Mutating a nanobody against a CinA domain protein

The target is a CinA C-terminal domain-containing protein from Alphaproteobacteria, possibly one domain of it: MRSSSEPYAELAASTIKDRLGADWGLAETGAAGPSGNRYGDAAGHTCIAINGRYNRVFTLETNSDSREENMWQFASETLTLFKKVLSEAN

The starting nanobody is: EVQLVESGGGVVQPGGSLRLSCAASGFTVSDYNMYWYRQAAGIERELIAAILVDGETSYVDSVKGRFTISRDNSENTMYLQMNSLRAEDTGLYYCARFGYTQSGNYYTLRAIWGQGTLVTVSS

Structure prediction before any mutation:
Amino acid sequence: MRSSSEPYAELAASTIKDRLGADWGLAETGAAGPSGNRYGDAAGHTCIAINGRYNRVFTLETNSDSREENMWQFASETLTLFKKVLSEAN
Amino acid sequence: EVQLVESGGGVVQPGGSLRLSCAASGFTVSDYNMYWYRQAAGIERELIAAILVDGETSYVDSVKGRFTISRDNSENTMYLQMNSLRAEDTGLYYCARFGYTQSGNYYTLRAIWGQGTLVTVSS
Repeated sequence: MRSSSEPYAELAASTIKDRLGADWGLAETGAAGPSGNRYGDAAGHTCIAINGRYNRVFTLETNSDSREENMWQFASETLTLFKKVLSEAN
Repeated sequence: EVQLVESGGGVVQPGGSLRLSCAASGFTVSDYNMYWYRQAAGIERELIAAILVDGETSYVDSVKGRFTISRDNSENTMYLQMNSLRAEDTGLYYCARFGYTQSGNYYTLRAIWGQGTLVTVSS
């Protein structure tokens, strides 16, 4: 199973949830740049998985090769998505 | 349908000020992270400012202290106040958020852009 993929993100989120005994797992895996990854994904590609009461998987495309910009947007969008999923679960 | 419309661009002297507006329809601005980008001729579009759902703001170093991002939920509008403008601030300014497409439990997020508003800083 390759990294920077939806199945990989799903497995990672499920694994960390189980390892920590948590109610939710969160994983993000992607290519911040400036180059794409070895799997053919362009820079600015990431997969985000949230696993818990609900299972949600996101692919984010920023269409940028700026590593600093991508790392910031990957983190910010991942946390915002996680907050939204947690709010829906209440 | 989701739409973003930028306005407020124009021609100003160095040291001048402009306020850009990003009018949103089809969604509530406070529910999404919102971004300002700019694009100078011959250069890729660059992220310059962000306002997150929780209200936290972030700026690139080149605009920090001169530009202020804000939003007004009653007008469903995001703003960029630009002060102490410089020639290198010249460019087309876009607002953006990420939009979703869904297939089952899988979502794809891509930027949704406005048309841009032109800012020209010249003496």

The target site pairs a helix, carrying Trp72, Gln73, Glu77 and Thr80, with a strand running from Arg56 to Glu61. The binder's CDR1 and CDR2 loops and some framework residues face the helix, while CDR3 forms backbone hydrogen bonds with the strand and reaches target Glu6. Numbering is sequential along each chain, not by an antibody scheme. However plausible they look, all structures and binding effects here are computed, not measured.

Trial 1. Binder Asp31 in CDR1 makes a backbone hydrogen bond to target Lys84, and Phe98 in CDR3 rests against target Leu60, Thr62, Gln73 and Glu77. What does D31W+F98N do?

Result: Predicted affinity falls, and no reliable binding geometry emerges. Losing the ring at 98 may remove packing between helix and strand, though the bulky Trp31 could also contribute.

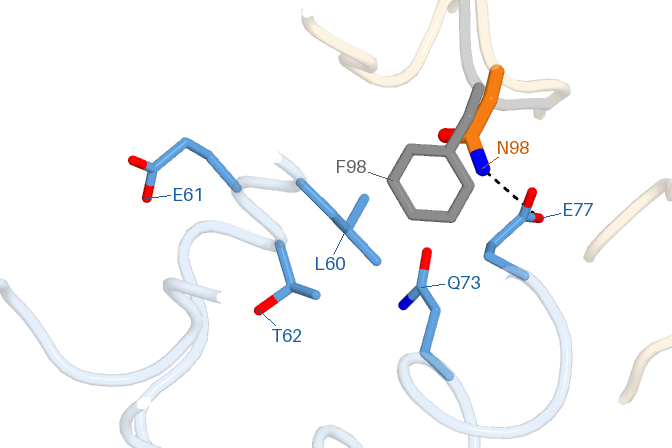
F98N near target Leu60, Gln73 and Glu77, with the old side chain gray, the new one orange and target residues blue. These views use one predicted model apiece and draw its polar contacts as dashes; the discussion ignores those that don't recur across predictions.

Trial 2. Binder Tyr35 in CDR1 touches target Gln73 and hydrogen-bonds to Glu77. Binder Tyr106 in CDR3 lies against target Glu6, Glu10 and Val57, hydrogen-bonding to Glu10. How does Y35D+Y106F fare?

Result: This is a far poorer predicted binder, with no dependable placement. Asp35 probably puts a negative charge too near target Glu77, and Phe106 lacks the bonding hydroxyl.

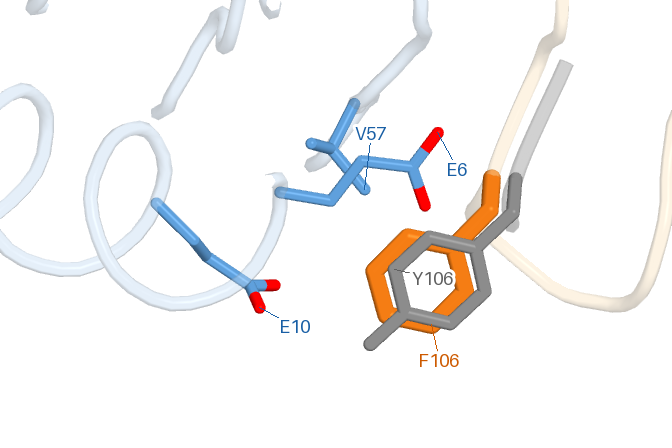
Y106F beside target Glu6, Glu10 and Val57.

Trial 3. Binder Asn33 in CDR1 hydrogen-bonds to target Glu77 and Thr80, while Ala50 in CDR2 touches target Trp72. What follows from N33Y+A50F?

Result: The modelled interaction gets much weaker, and its contacts are uncertain. Two aromatic rings may not fit where small residues meet the helix.

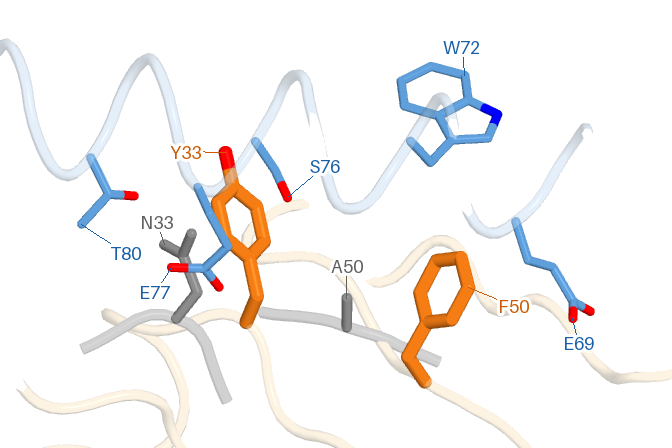
N33Y+A50F with target Trp72, Glu77 and Thr80.

Trial 4. Binder Ser58 in CDR2 touches target Trp72, and binder Tyr106 covers target Glu6, Glu10 and Val57. Does S58K+Y106S help or hurt?

Result: The pair is predicted to improve binding and becomes the running best. Lys58 still meets Trp72, while Ser106 hydrogen-bonds to Glu6. Lysine's long chain and positive charge may suit a tryptophan in acidic surroundings, but either mutation could explain the gain.

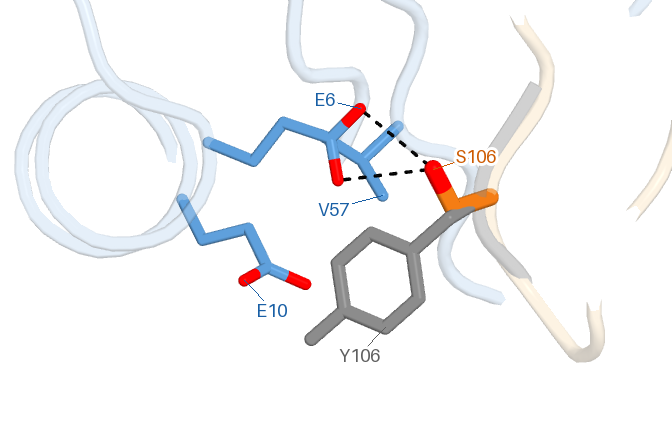
Y106S beside target Glu6, Glu10 and Val57.

Trial 5. Binder Phe98 spans the target's helix and strand, and Arg110 in CDR3 leans on target Glu61. What happens with F98V+R110Y?

Result: Predicted affinity falls sharply, leaving no trustworthy complex. Valine may be too short to replace the ring, and Tyr110 removes a positive charge beside an acid.

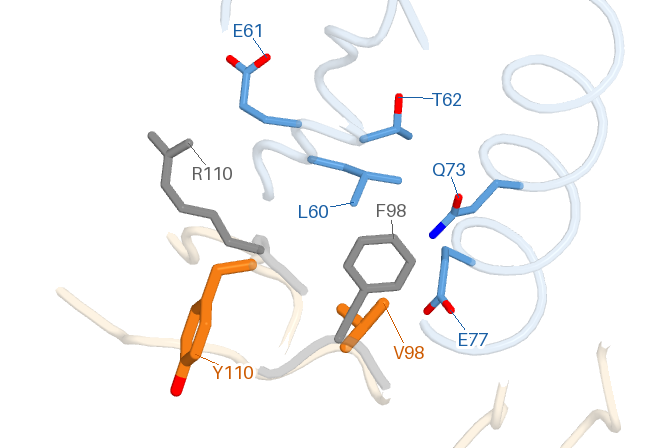
F98V+R110Y with target Leu60, Glu61 and Gln73.

Trial 6. Binder Tyr35 contacts target Gln73 and Glu77, whereas Ala111 in CDR3 only grazes target Glu61. How does Y35E+A111R compare with the running best?

Result: It is computed to be strongly unfavorable, and the binder's position is unresolved. As in trial 2, an acid at 35 may repel Glu77, although Arg111 could also be too large.

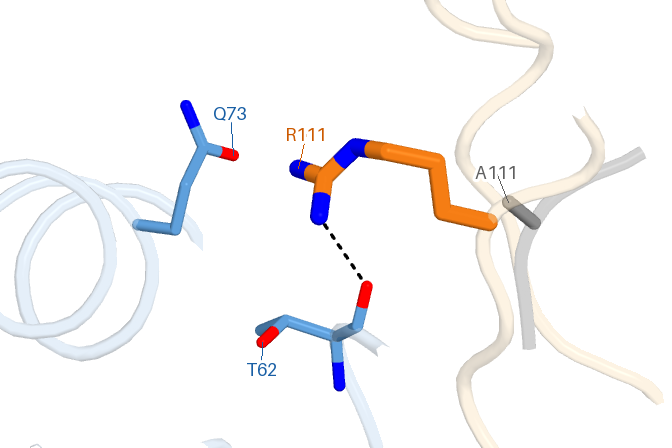
A111R near target Thr62 and Gln73.

Trial 7. Binder Tyr35 and Phe98 both meet target Gln73 and Glu77. What if Y35T+F98N makes them small and polar?

Result: The modelled interaction becomes far weaker, with no convincing arrangement. Neither mutation adds charge, so lost aromatic packing is a likely cause.

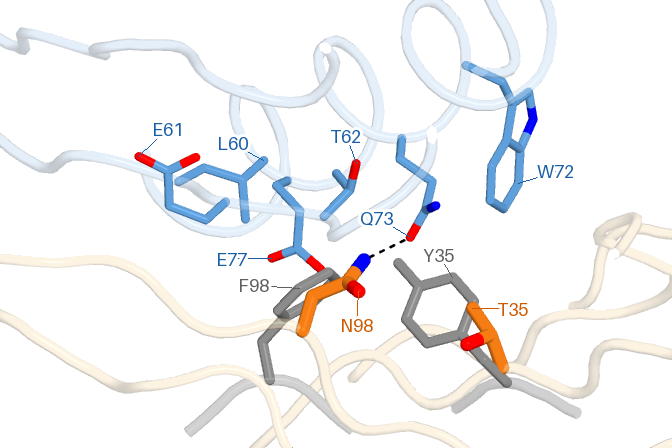
Y35T+F98N with target Leu60, Trp72, Gln73 and Glu77.

Trial 8. In the binder's CDR2, Leu52 lies against target Trp72 and Ser76, and Val53 just brushes target Thr80. What comes of L52T+V53D?

Result: Predicted affinity rises, and both mutations are kept. Thr52 stays on Trp72, and Asp53 forms a salt bridge with target Lys83. Binder Asn33 also gains a hydrogen bond to the backbone of Ser76. Trading a marginal contact for a charge pair plausibly helps, though Thr52 may share the credit.

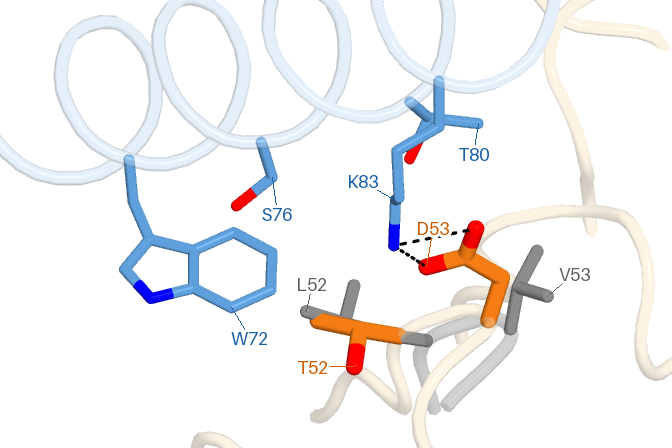
L52T+V53D with target Trp72, Ser76, Thr80 and Lys83.

Trial 9. In the running best, neither Ser103 nor Ala111 of CDR3 makes a lasting target contact. Does S103R+A111L matter?

Result: This is a better predicted binder and is carried forward. Arg103 forms a salt bridge with target Glu6, while Leu111 only skims target Glu61, Thr62 and Gln73. The charge pair seems the likelier contributor, but it is not tested alone.

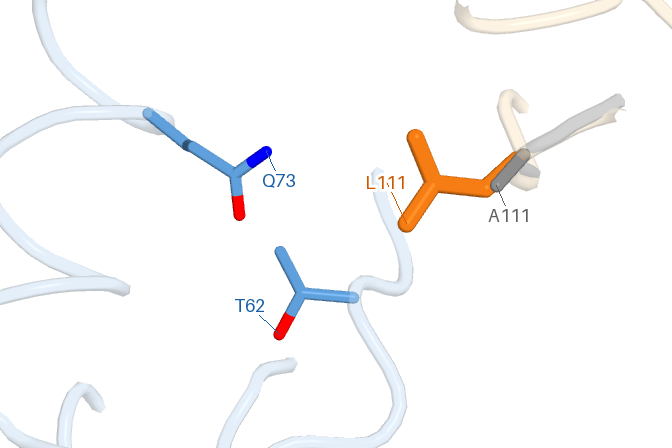
A111L near target Thr62 and Gln73.

Trial 10. In CDR3, binder Tyr100 touches target Leu81. Binder Leu109 sits against target Phe58, Leu60 and Leu81, its backbone paired with Thr59 and Glu61. What does Y100V+L109I change?

Result: Predicted affinity is essentially unchanged, so the running best stays. Ile109 keeps leucine's contacts, while Val100 leaves Leu81 and scarcely reaches Phe58. Gains elsewhere, including a salt bridge from binder Arg110 to target Glu61, may offset that loss.

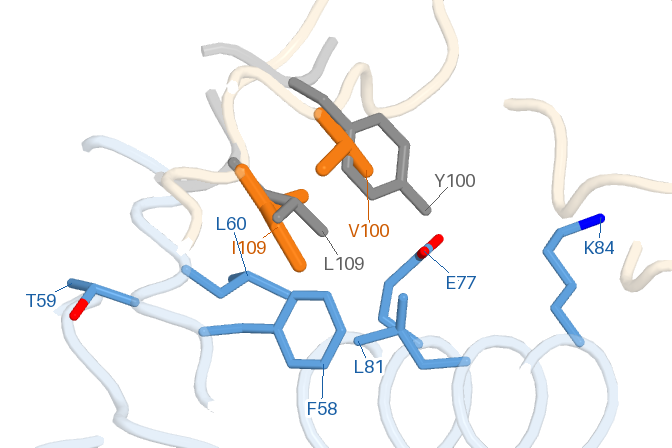
Y100V+L109I with target Phe58, Leu60 and Leu81.

Trial 11. Binder Asp53 pairs with target Lys83 and hydrogen-bonds to Thr80. Binder Ser106 hydrogen-bonds to target Glu6 and touches Val57. Where does D53Y+S106K lead?

Result: It is predicted to impair binding. Tyr53 merely rests against Thr80 and Lys83, and binder Asp54 also loses its salt bridge to Lys83. Lys106 gains one with Glu6, apparently too little to compensate.

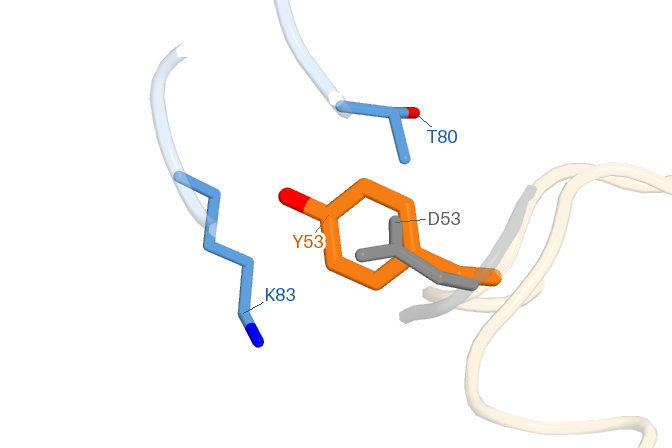
D53Y beside target Thr80 and Lys83.

Trial 12. Binder Arg103 and Ser106 both bond to target Glu6. What if R103S+S106Y restores the starting residues?

Result: The modelled interaction gets weaker. Ser103 has no stable partner, and Tyr106 contacts target Glu6 and Val57 without a hydrogen bond. This suggests that polar bonds to Glu6 are worth more than covering it with a ring.

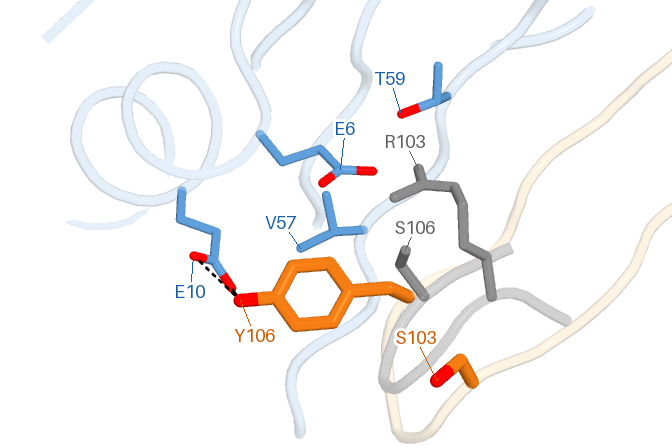
R103S+S106Y with target Glu6, Glu10 and Val57.

Trial 13. Binder Tyr35 hydrogen-bonds to target Glu77 and touches Gln73, while binder Phe98 contacts both of these and target Leu60. How does Y35T+F98M turn out?

Result: The pair is computed to be unfavorable. Thr35 touches target Trp72 instead, and Met98 keeps Leu60 and Glu77 but loses Gln73. The setback is milder than in trial 7, perhaps because methionine preserves some packing, though the running best has also changed.

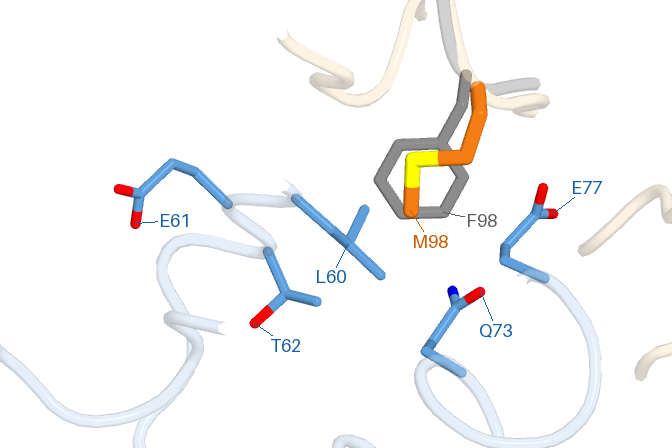
F98M near target Leu60, Gln73 and Glu77.

Trial 14. Binder Phe98 meets target Leu60, Gln73 and Glu77, and binder Leu109 meets target Phe58, Leu60 and Leu81. What is the effect of F98Y+L109V?

Result: The modelled interaction gets stronger, giving a new running best. Tyr98 keeps the ring's contacts and adds a hydrogen bond to Gln73. Val109 trades Leu81 for target Thr59 and retains its backbone pairing. The added hydroxyl is a plausible cause, though valine may contribute.

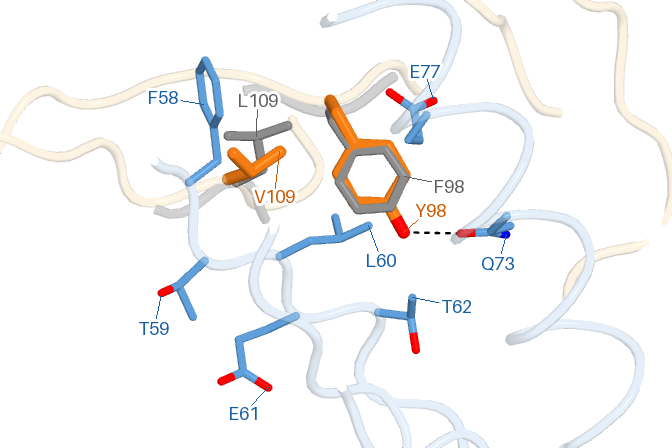
F98Y+L109V with target Phe58, Thr59, Leu60 and Gln73.

Trial 15. Binder Asn33 hydrogen-bonds to target Glu77, Thr80 and the Ser76 backbone, and binder Thr52 touches target Trp72. What about N33E+T52Q?

Result: Predicted affinity falls steeply, and the binder cannot be placed with confidence. Glu33 probably repels Glu77 and lacks asparagine's hydrogen-bond donor, while the part played by Gln52 is unclear.

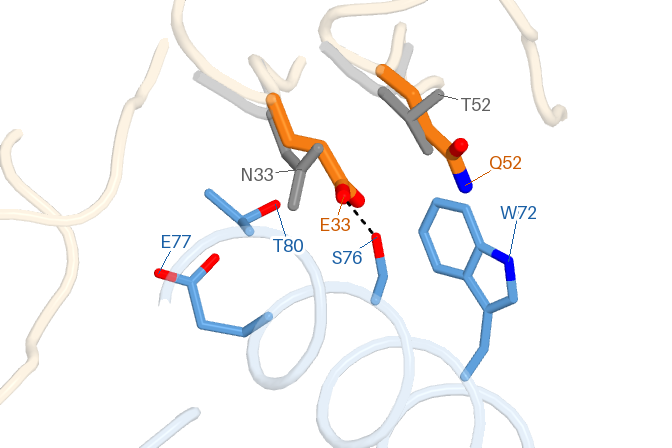
N33E+T52Q with target Trp72, Ser76, Glu77 and Thr80.

Trial 16. Binder Tyr32 in CDR1 lies against target Lys84, and binder Tyr98 engages target Leu60, Gln73 and Glu77. How does Y32S+Y98T fare?

Result: This is a much poorer predicted binder. Ser32 holds no consistent contact, and Thr98 hydrogen-bonds to Glu77 but loses Leu60 and Gln73. A short polar residue seemingly cannot replace the ring at 98, and losing Tyr32 may add to the cost.

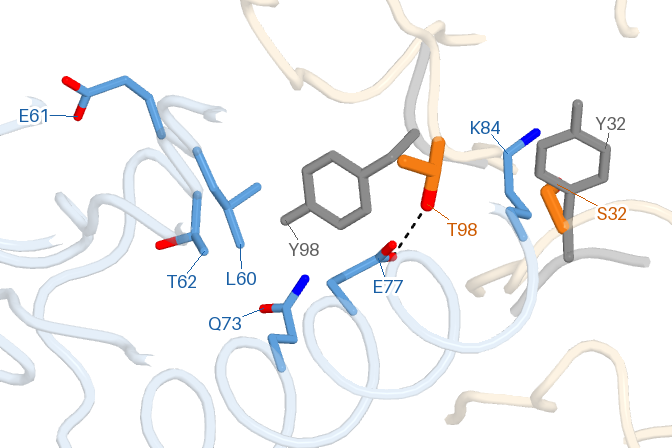
Y32S+Y98T with target Leu60, Gln73, Glu77 and Lys84.

The overall best comes from trial 14 and carries L52T+V53D+S58K+F98Y+S103R+Y106S+L109V+A111L. It is a far better predicted binder than the start, with a confidently modelled interface: EVQLVESGGGVVQPGGSLRLSCAASGFTVSDYNMYWYRQAAGIERELIAAITDDGETKYVDSVKGRFTISRDNSENTMYLQMNSLRAEDTGLYYCARYGYTQRGNSYTVRLIWGQGTLVTVSS

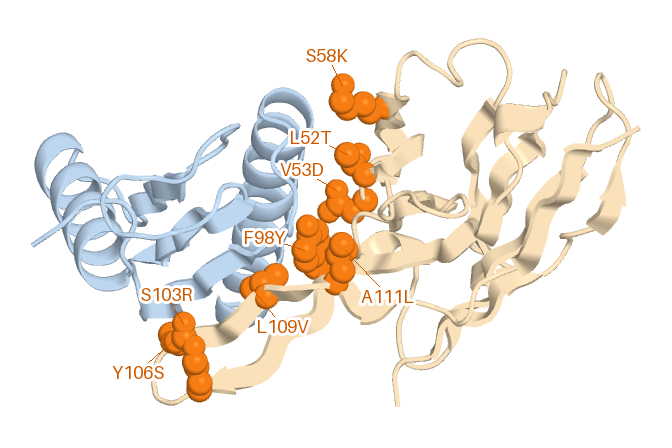
The final complex, with the target pale blue, the binder pale orange and side chains that differ from the start as orange spheres.

For this target, the predictions favor an aromatic core with polar groups: binder Tyr35 and Tyr98 against target Gln73 and Glu77, with binder Asn33 hydrogen-bonding to the same helix. They also favor keeping the backbones of binder 107 and 109 paired with the target strand, with a branched hydrophobic residue at 109, where leucine, isoleucine and valine all appear to fit. Binder Ala50, Thr52 and Lys58 surround target Trp72.

Around that core, the predictions favor complementary partners: binder Asp53 for target Lys83, and binder Arg103 and Ser106 for target Glu6. In the final model, binder Lys58 also pairs with target Glu68. The predictions argue against acids at binder 33 or 35, nonaromatic residues at 98, and large rings at 33 and 50 together. Because every trial changes two residues, each single-position preference remains an inference.